# Designing a helical minibinder against a Larkinella PAS domain

The chemical problem at this site was to cover a mixed surface, where acidic side chains sat among nonpolar ones on a helix, beside strands and loops that offered both carbon and backbone hydrogen-bonding groups. The target was a PAS domain-containing protein from Larkinella, possibly a single domain of it, and the binder was a 63-residue minibinder that met it with two helices. All structures and binding outcomes here are computer predictions, not measurements.

Target sequence: MHLNQSYAEYLQHTSISARPFPAASLEVFLLDQAQDRHHRREVETLQDFAEVFDWKLRRNYEKVLHDGYTLIVSNAAKSILWVSHQFLAMTGYSPNEVIGRTPRFLQGPDTDPARIRQLSNELALASQSQRITPICQQLINYRKGGIPYLCDLEIDPIWNHRGELTHYIAVEKEV

Starting binder: MSERKKELRRIIRQLLEEWMSVKEIERKAAKNSLSPEERAEIRRIGRAFLMKLQKAMQKLDRL

The two are predicted to dock like this:
């Protein structure tokens, strides 16, 4: 933890300003700057994926991350490739525990099987119809340790420039 | 889950971790003003890891 060093560096850079910052306001400002850097790194990750996988993106995921949503990138078979940093706070699972798995592990006794079937059916239809609009659902998921939560999810089908469905990006938030 | 699926998942995790390490190097290099050729080579290495990751994911999907 280098908060004291970062704080000292910040004070040097703001010494040009004639206005002193109250200590609480400076701490909030520094936390906002750290959050912005985190989001920029995750946007860079999505840009790298888009370049390498030849994605045709139609949504501003930088704004989605800034608005506090969790992102989950999976391939067309729904195996998880990457999760944004909010995933750990929402689910209790680290990225290392989930990469290469499908999201089925989040389901539990109160997850409505009819909603799962509806979601699966819409995903199958999306792959056949060149769908670009999100597939929306609410599901009861389970955190690590078995604690249920209600998840609001929007799943974006991701097509490459050759018209192939290659990935999904899920936009999720606990409600 | 088969032993082959478990091994592929482990490889996928390792490739993703290696790619993240290359991205950290790339961020530090931008801060330190490396040559355009050096930046391009670091970017090429990162892309190679993502391509290997894609192939490993495709193998996993066929299992």
């Amino acid at each position: 933890m280098h908060l004291n060093q970062s704080y000292a560096e910040y004070l040097q850079h703001t010494s040009i300003s004639a206005r002193p910052f109250p200590a609480a306001s400076l701490e909030v400002f520094l936390l906002d700057q750290a959050q912005d850097r985190h989001h920029r790194r995750e946007v860079e990750t999505l840009q790298d994926f888009a370049e390498v996988f030849d994605w045709k993106l139609r949504r501003n995921y930088e704004k989605v991350l800034h608005d506090g949503y969790t992102l989950i990138v999976s391939n067309a078979a729904k195996s998880i490739l990457w999760v944004s940093h909010q995933f750990l706070a929402m689910t209790g699972y680290s990225p290392n525990e989930v990469i290469g798995r499908t999201p089925r592990f989040l389901q539990g006794p109160d997850t409505d099987p009819a909603r799962i079937r509806q979601l699966s059916n819409e995903l199958a239809l999306a792959s056949q119809s060149q769908r670009i609009t999100p597939i929306c659902q609410q599901l009861i998921n389970y955190r690590k340790g078995g604690i249920p939560y209600l998840c609001d999810l929007e799943i974006d089908p991701i097509w490459n420039h050759r018209g192939e469905l290659t990935h999904y990006i899920a936009v999720e938030k606990e409600v | 889950m088969s032993e082959r699926k478990k091994e592929l998942r482990r490889i996928i995790r390792q490739l993703l971790e290696e790619w993240m390490s290359v991205k950290e190097i790339e961020r530090k290099a931008a801060k330190n003003s490396l040559s355009p050729e050096e930046r391009a080579e670091i970017r090429r290495i990162g892309r190679a890891f993502l391509m290997k990751l894609q192939k490993a994911m495709q193998k996993l999907d066929r299992l």

Each round tested a mutation on the incumbent, the best design up to that point.

## Round 1: R27L

R27L was disfavored by the calculation. Arg27, on the binder's first helix, had packed against the target's Arg41 despite their like charges. Leucine removed that apparent repulsion, but the variant could not be placed reliably on the target, which suggested that arginine offered something that outweighed it.

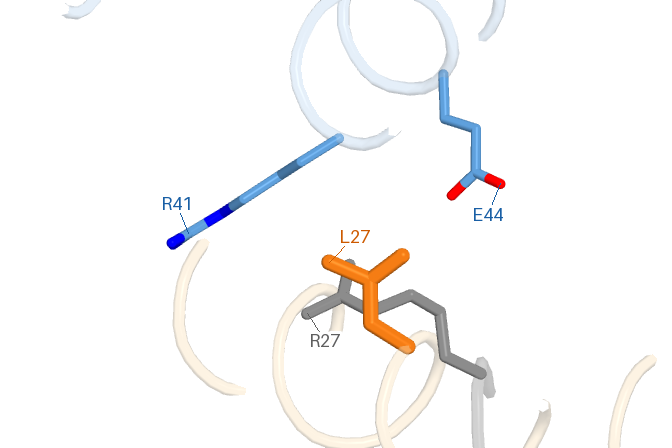
R27L near the target's Arg41 and Glu44, with the old side chain in gray, the new one in orange and target residues in blue. Each close-up shows one of several predicted models, with close polar atoms joined by dashes; the description keeps to bonds found in a majority of the models.

## Round 2: M51G

M51G gave a far poorer predicted binder. Met51, on the second helix, had rested against the target's Val52, and without it no dependable binding arrangement emerged. Glycine probably both stripped away nonpolar contact and loosened the helix.

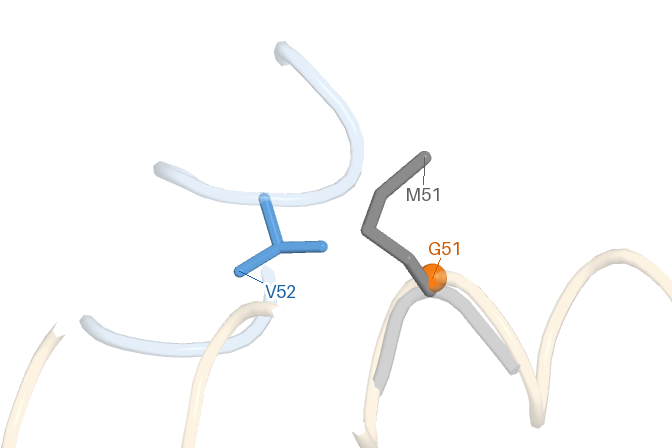
M51G beside the target's Val52, with the variant overlaid on the earlier design's pose.

## Round 3: M51L

The predicted effect of M51L was positive, and the variant became the incumbent. Leucine lay against the target's Val52 just as methionine had. It may have supplied similar hydrophobic cover with less flexibility to lose on binding.

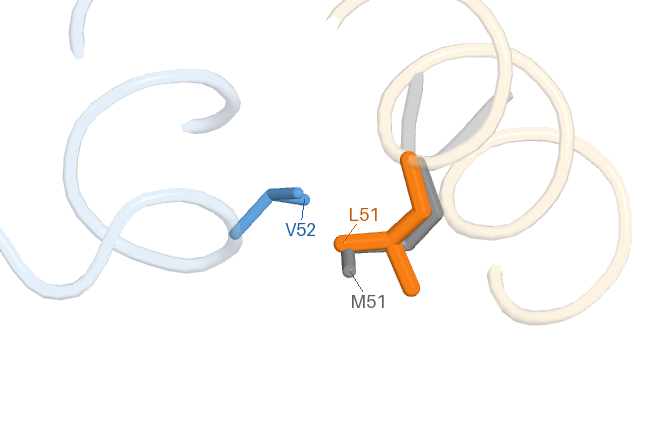
M51L beside the target's Val52.

## Round 4: R27Q

The calculation strongly disfavored R27Q. In the new incumbent, the binder's Arg27 formed a salt bridge with the target's Glu44 while still lying against Arg41. The glutamine variant had no reliable pose. Since neither a nonpolar nor a neutral polar residue had substituted well, arginine's charge and reach seemed to matter.

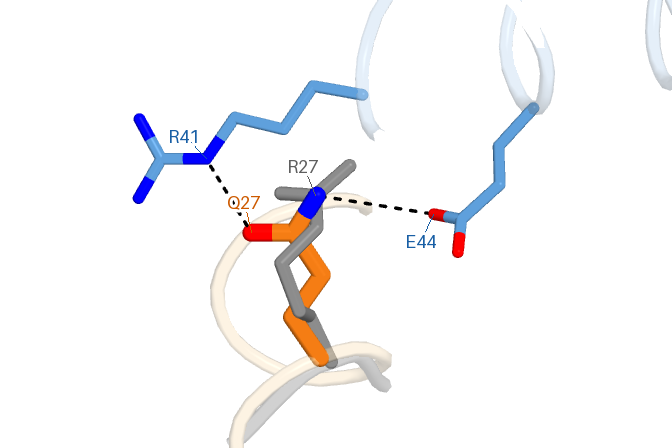
R27Q with the target's Arg41 and Glu44.

## Round 5: W19Y

W19Y produced a better predicted binder and was carried forward. Trp19, on the first helix, had lain across the target's Thr45, Asp48 and Phe49, whereas tyrosine packed against Asp48 and hydrogen-bonded to it. Elsewhere, the binder's Arg13 gained contact with the target's Ile99, and its Lys23 stopped packing against Asp48. A ring able to donate a hydrogen bond to the carboxylate was apparently worth more than broader coverage.

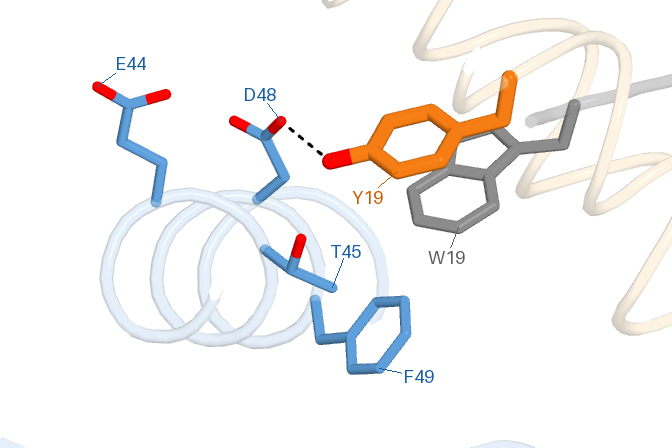
W19Y among the target's Glu44, Thr45, Asp48 and Phe49.

## Round 6: R43H

R43H left predicted binding essentially unchanged, so the incumbent stayed. Arg43, on the second helix, had no consistent partner at this stage. Histidine formed a hydrogen bond to the target's Glu51 and the binder shifted position, with no net benefit.

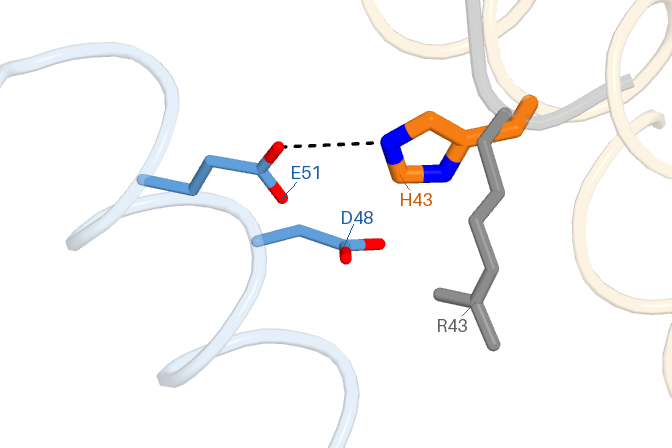
R43H near the target's Asp48 and Glu51.

## Round 7: R9Y

R9Y had a large negative predicted effect. Arg9, on the first helix, had packed against Gly100 in a target loop. Tyrosine kept that contact and added a hydrogen bond to the glycine's backbone, so the contacts did not explain the loss. Arginine's charge or flexibility may have been important.

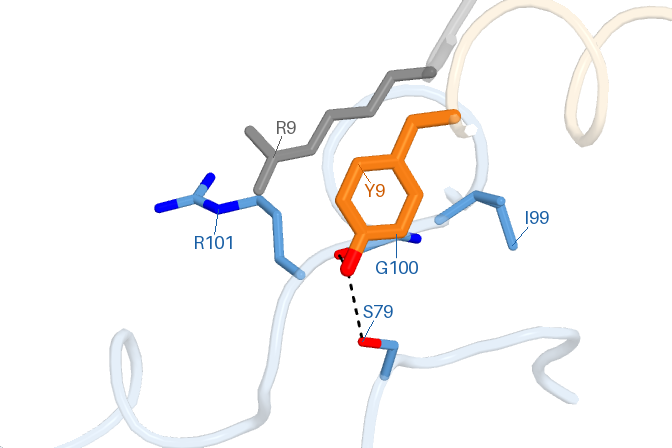
R9Y with the target's Ser79, Ile99, Gly100 and Arg101.

## Round 8: L60F

The calculation was indifferent to L60F, and leucine was retained. Leu60, late in the second helix, had sat against the target's Gly100, while phenylalanine only grazed Gly100 and Ser79. The binder's Arg13 gained a hydrogen bond to the backbone of the target's Asn96, but its Met57 lost contact with the target's Leu81. These changes may have offset each other.

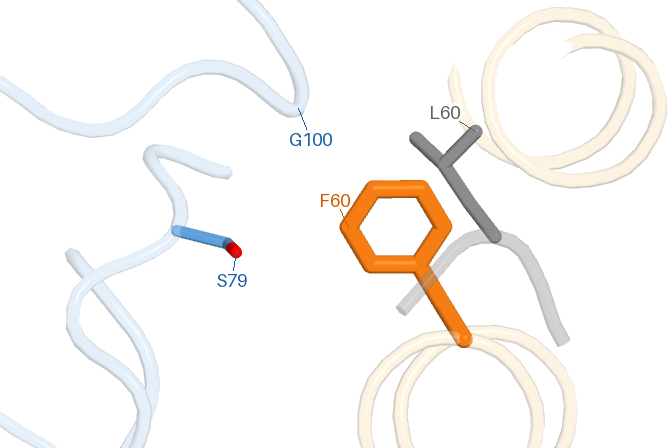
L60F near the target's Ser79 and Gly100.

## Round 9: E24F

E24F was neither favored nor disfavored by the calculation and was not adopted. Glu24, on the first helix, had only brushed the target's Arg41. In a shifted pose, phenylalanine lightly touched the target's Tyr10 and Thr14, and the binder's Ile25 met the target's Tyr7. Reaching this other patch brought no evident advantage.

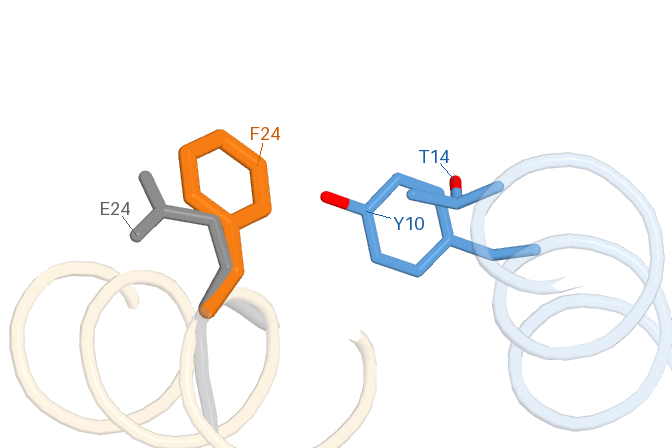
E24F with the target's Tyr10 and Thr14, the old binder overlaid on the new pose.

## Round 10: R47K

R47K was favored by the calculation and became the incumbent. Arg47, on the second helix, had formed a salt bridge with the target's Glu51 in the starting design, but by now only packed against Val52. Lysine lay against both and restored the bridge. Its slimmer chain plausibly fitted along the valine while bringing its charge to the glutamate.

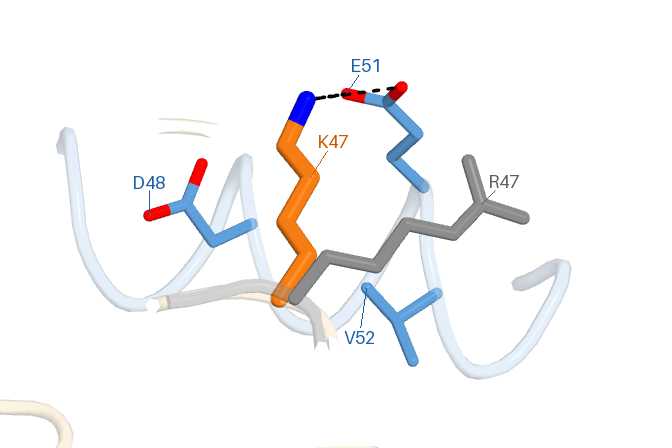
R47K with the target's Asp48, Glu51 and Val52, the old binder overlaid on the new pose.

## Round 11: Y19R

Y19R made a much poorer predicted binder. The binder's Tyr19 had packed against and hydrogen-bonded to the target's Asp48. Arginine could in principle pair with that acid, yet no trustworthy complex resulted. With tryptophan and tyrosine both accommodated, the position appeared to need an aromatic ring more than a complementary charge.

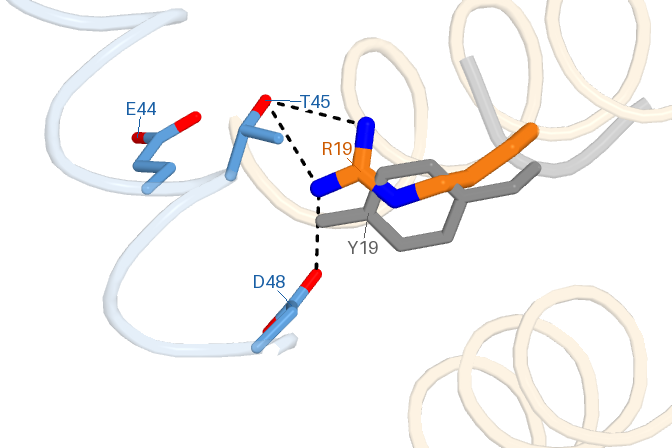
Y19R near the target's Glu44, Thr45 and Asp48.

## Round 12: L50Y

The predicted effect of L50Y was strongly negative. Leu50, on the second helix, had nestled against the target's Asp48, Phe49 and Val52, and the tyrosine variant found no convincing placement. The longer, rigid ring and its hydroxyl probably did not fit this largely nonpolar space.

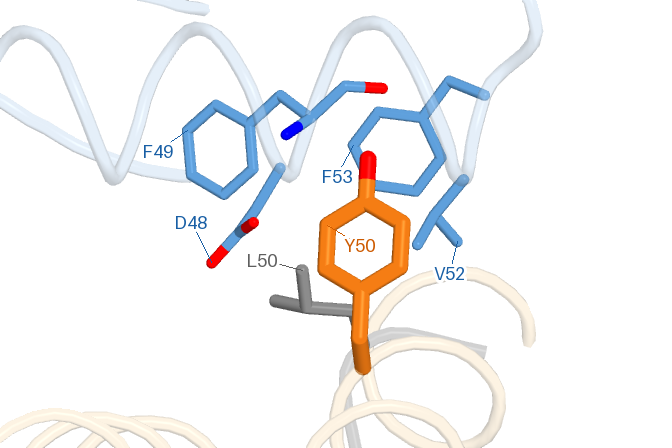
L50Y among the target's Asp48, Phe49, Val52 and Phe53, with the variant overlaid on the earlier design's pose.

## Round 13: I42L

I42L made no appreciable difference to predicted binding and was set aside. Neither isoleucine nor leucine at this second-helix position touched the target consistently, in keeping with a conservative swap outside the interface.

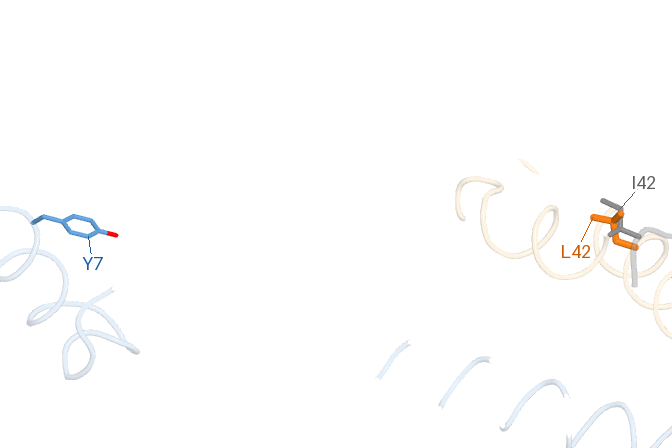
I42L with the target's Tyr7.

## Round 14: K47P

K47P was heavily disfavored by the calculation. The binder's Lys47 had provided the salt bridge to the target's Glu51 and packing against Glu51 and Val52; with proline, the pose became uncertain. Proline has neither a charge nor a backbone amide hydrogen, so it likely disrupted the helix as well as the ion pair.

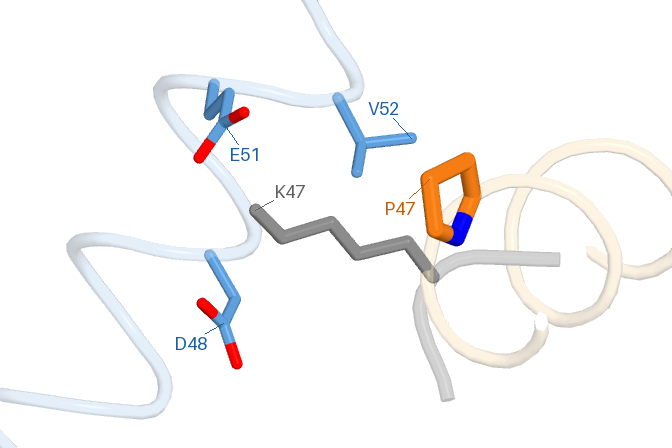
K47P near the target's Asp48, Glu51 and Val52, with the variant overlaid on the earlier design's pose.

## Round 15: E24W

E24W yielded a poorer predicted binder. The binder's Glu24 had no lasting target contact, whereas tryptophan packed against the target's Tyr10 in a shifted pose. Phenylalanine had also moved the binder, without penalty, so the larger ring may have made the displacement more costly.

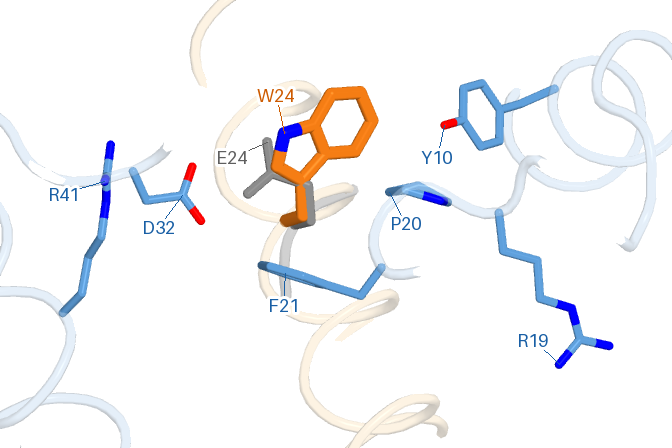
E24W with the target's Tyr10, Arg19, Pro20, Phe21, Asp32 and Arg41.

## Round 16: L34E

L34E had a positive predicted effect and was kept. Position 34 lay in the loop between the binder's helices, where neither residue made steady contact with the target, so the interface offered no explanation. Glutamate may simply have suited the loop or the binder's many basic residues better.

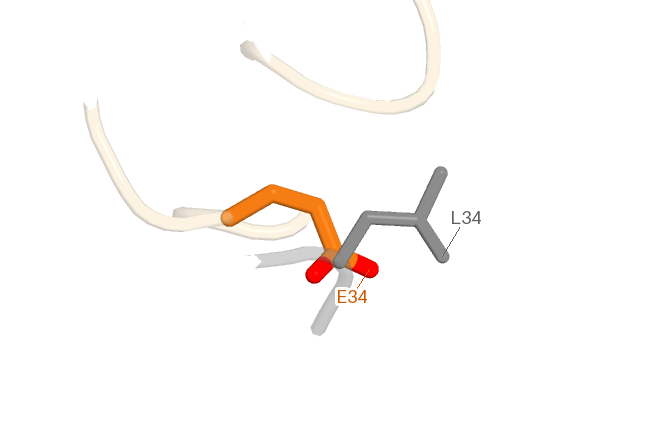
L34E, with no target residue close enough to be drawn.

## Round 17: I12Q

With I12Q, the design became a far poorer predicted binder. Ile12, on the first helix, had only skimmed the target's Ile99. Glutamine hydrogen-bonded to the backbone of the target's Ile80, and the binder's Leu53 picked up contact with Leu81. However, the binder's Arg9, Arg13 and Met57 lost their packing against the target's Arg101, Asn96 and Ser79, respectively. Isoleucine may have been holding these neighbors in place.

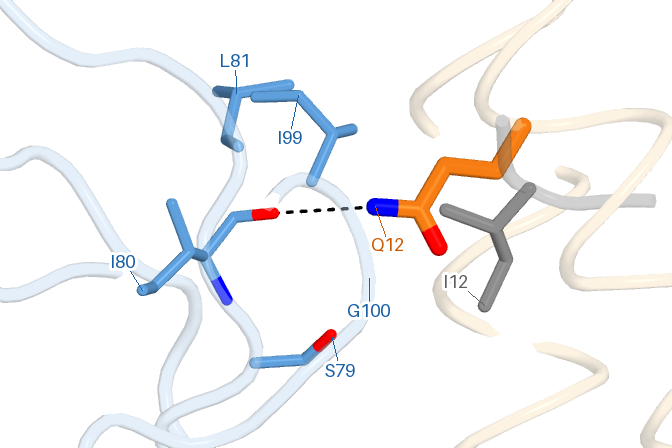
I12Q among the target's Ser79, Ile80, Leu81, Ile99 and Gly100.

## Round 18: S33G

The predicted effect of S33G was neutral, and the incumbent stood. Neither serine nor glycine at this binder loop position engaged the target consistently, and the loop seemed to tolerate the added flexibility.

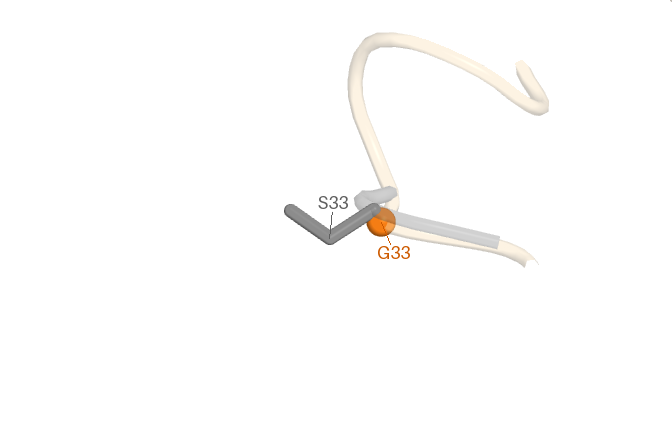
S33G, with the old binder overlaid on the new pose and no target residue near enough to be drawn.

## The resulting design

The best design carried W19Y+L34E+R47K+M51L. It was a far better predicted binder than the start, with a confidently modelled interface.

Final binder: MSERKKELRRIIRQLLEEYMSVKEIERKAAKNSESPEERAEIRRIGKAFLLKLQKAMQKLDRL

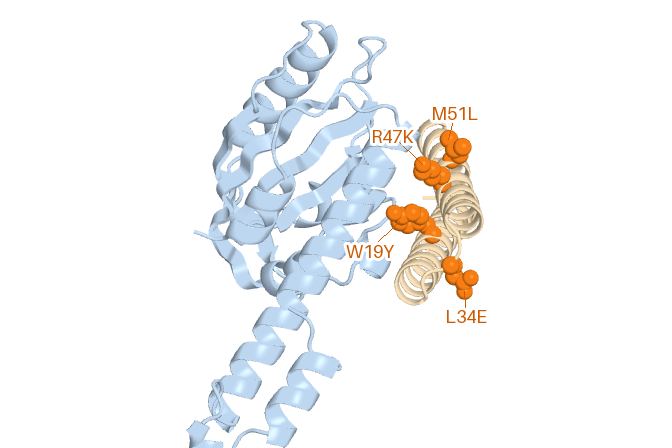
The whole final complex, with the target in pale blue, the binder in pale orange and side chains that differ from the start as orange spheres.

## What the predictions favor for this target

Along the target's acidic helix, the predictions favored well-placed positive charges: binder Arg27 for Glu44 and Lys47 for Glu51. In the final model, the binder's Lys23 also paired with Asp48, and its Arg43 with Asp48 and Glu51. Position 19 called for an aromatic ring, preferably tyrosine hydrogen-bonded to Asp48. The neighboring nonpolar patch was best served by leucines, with binder Leu50 against Phe49 and Val52, and Leu51 against Val52.

At the other end of the site, the calculation preferred arginine at binder position 9, against the target's Gly100 and Arg101, and nonpolar isoleucine at 12. The binder's Arg13, Leu16 and Leu60 covered the target's Asn96, Ile99 and Gly100. Its Gln54, Met57 and Asp61 met the target's Phe53, Ser79 and Leu81, and Asn75, Ala77 and Ser79, respectively, although these three positions were never varied. Away from the interface, glutamate was favored at 34.

The predictions argued against glycine or proline at the helical contact positions tested, neutral replacements for Arg27, arginine at 19, tyrosine at 9 or 50, glutamine at 12 and tryptophan at 24. A new hydrogen bond alone was no guarantee of better predicted binding.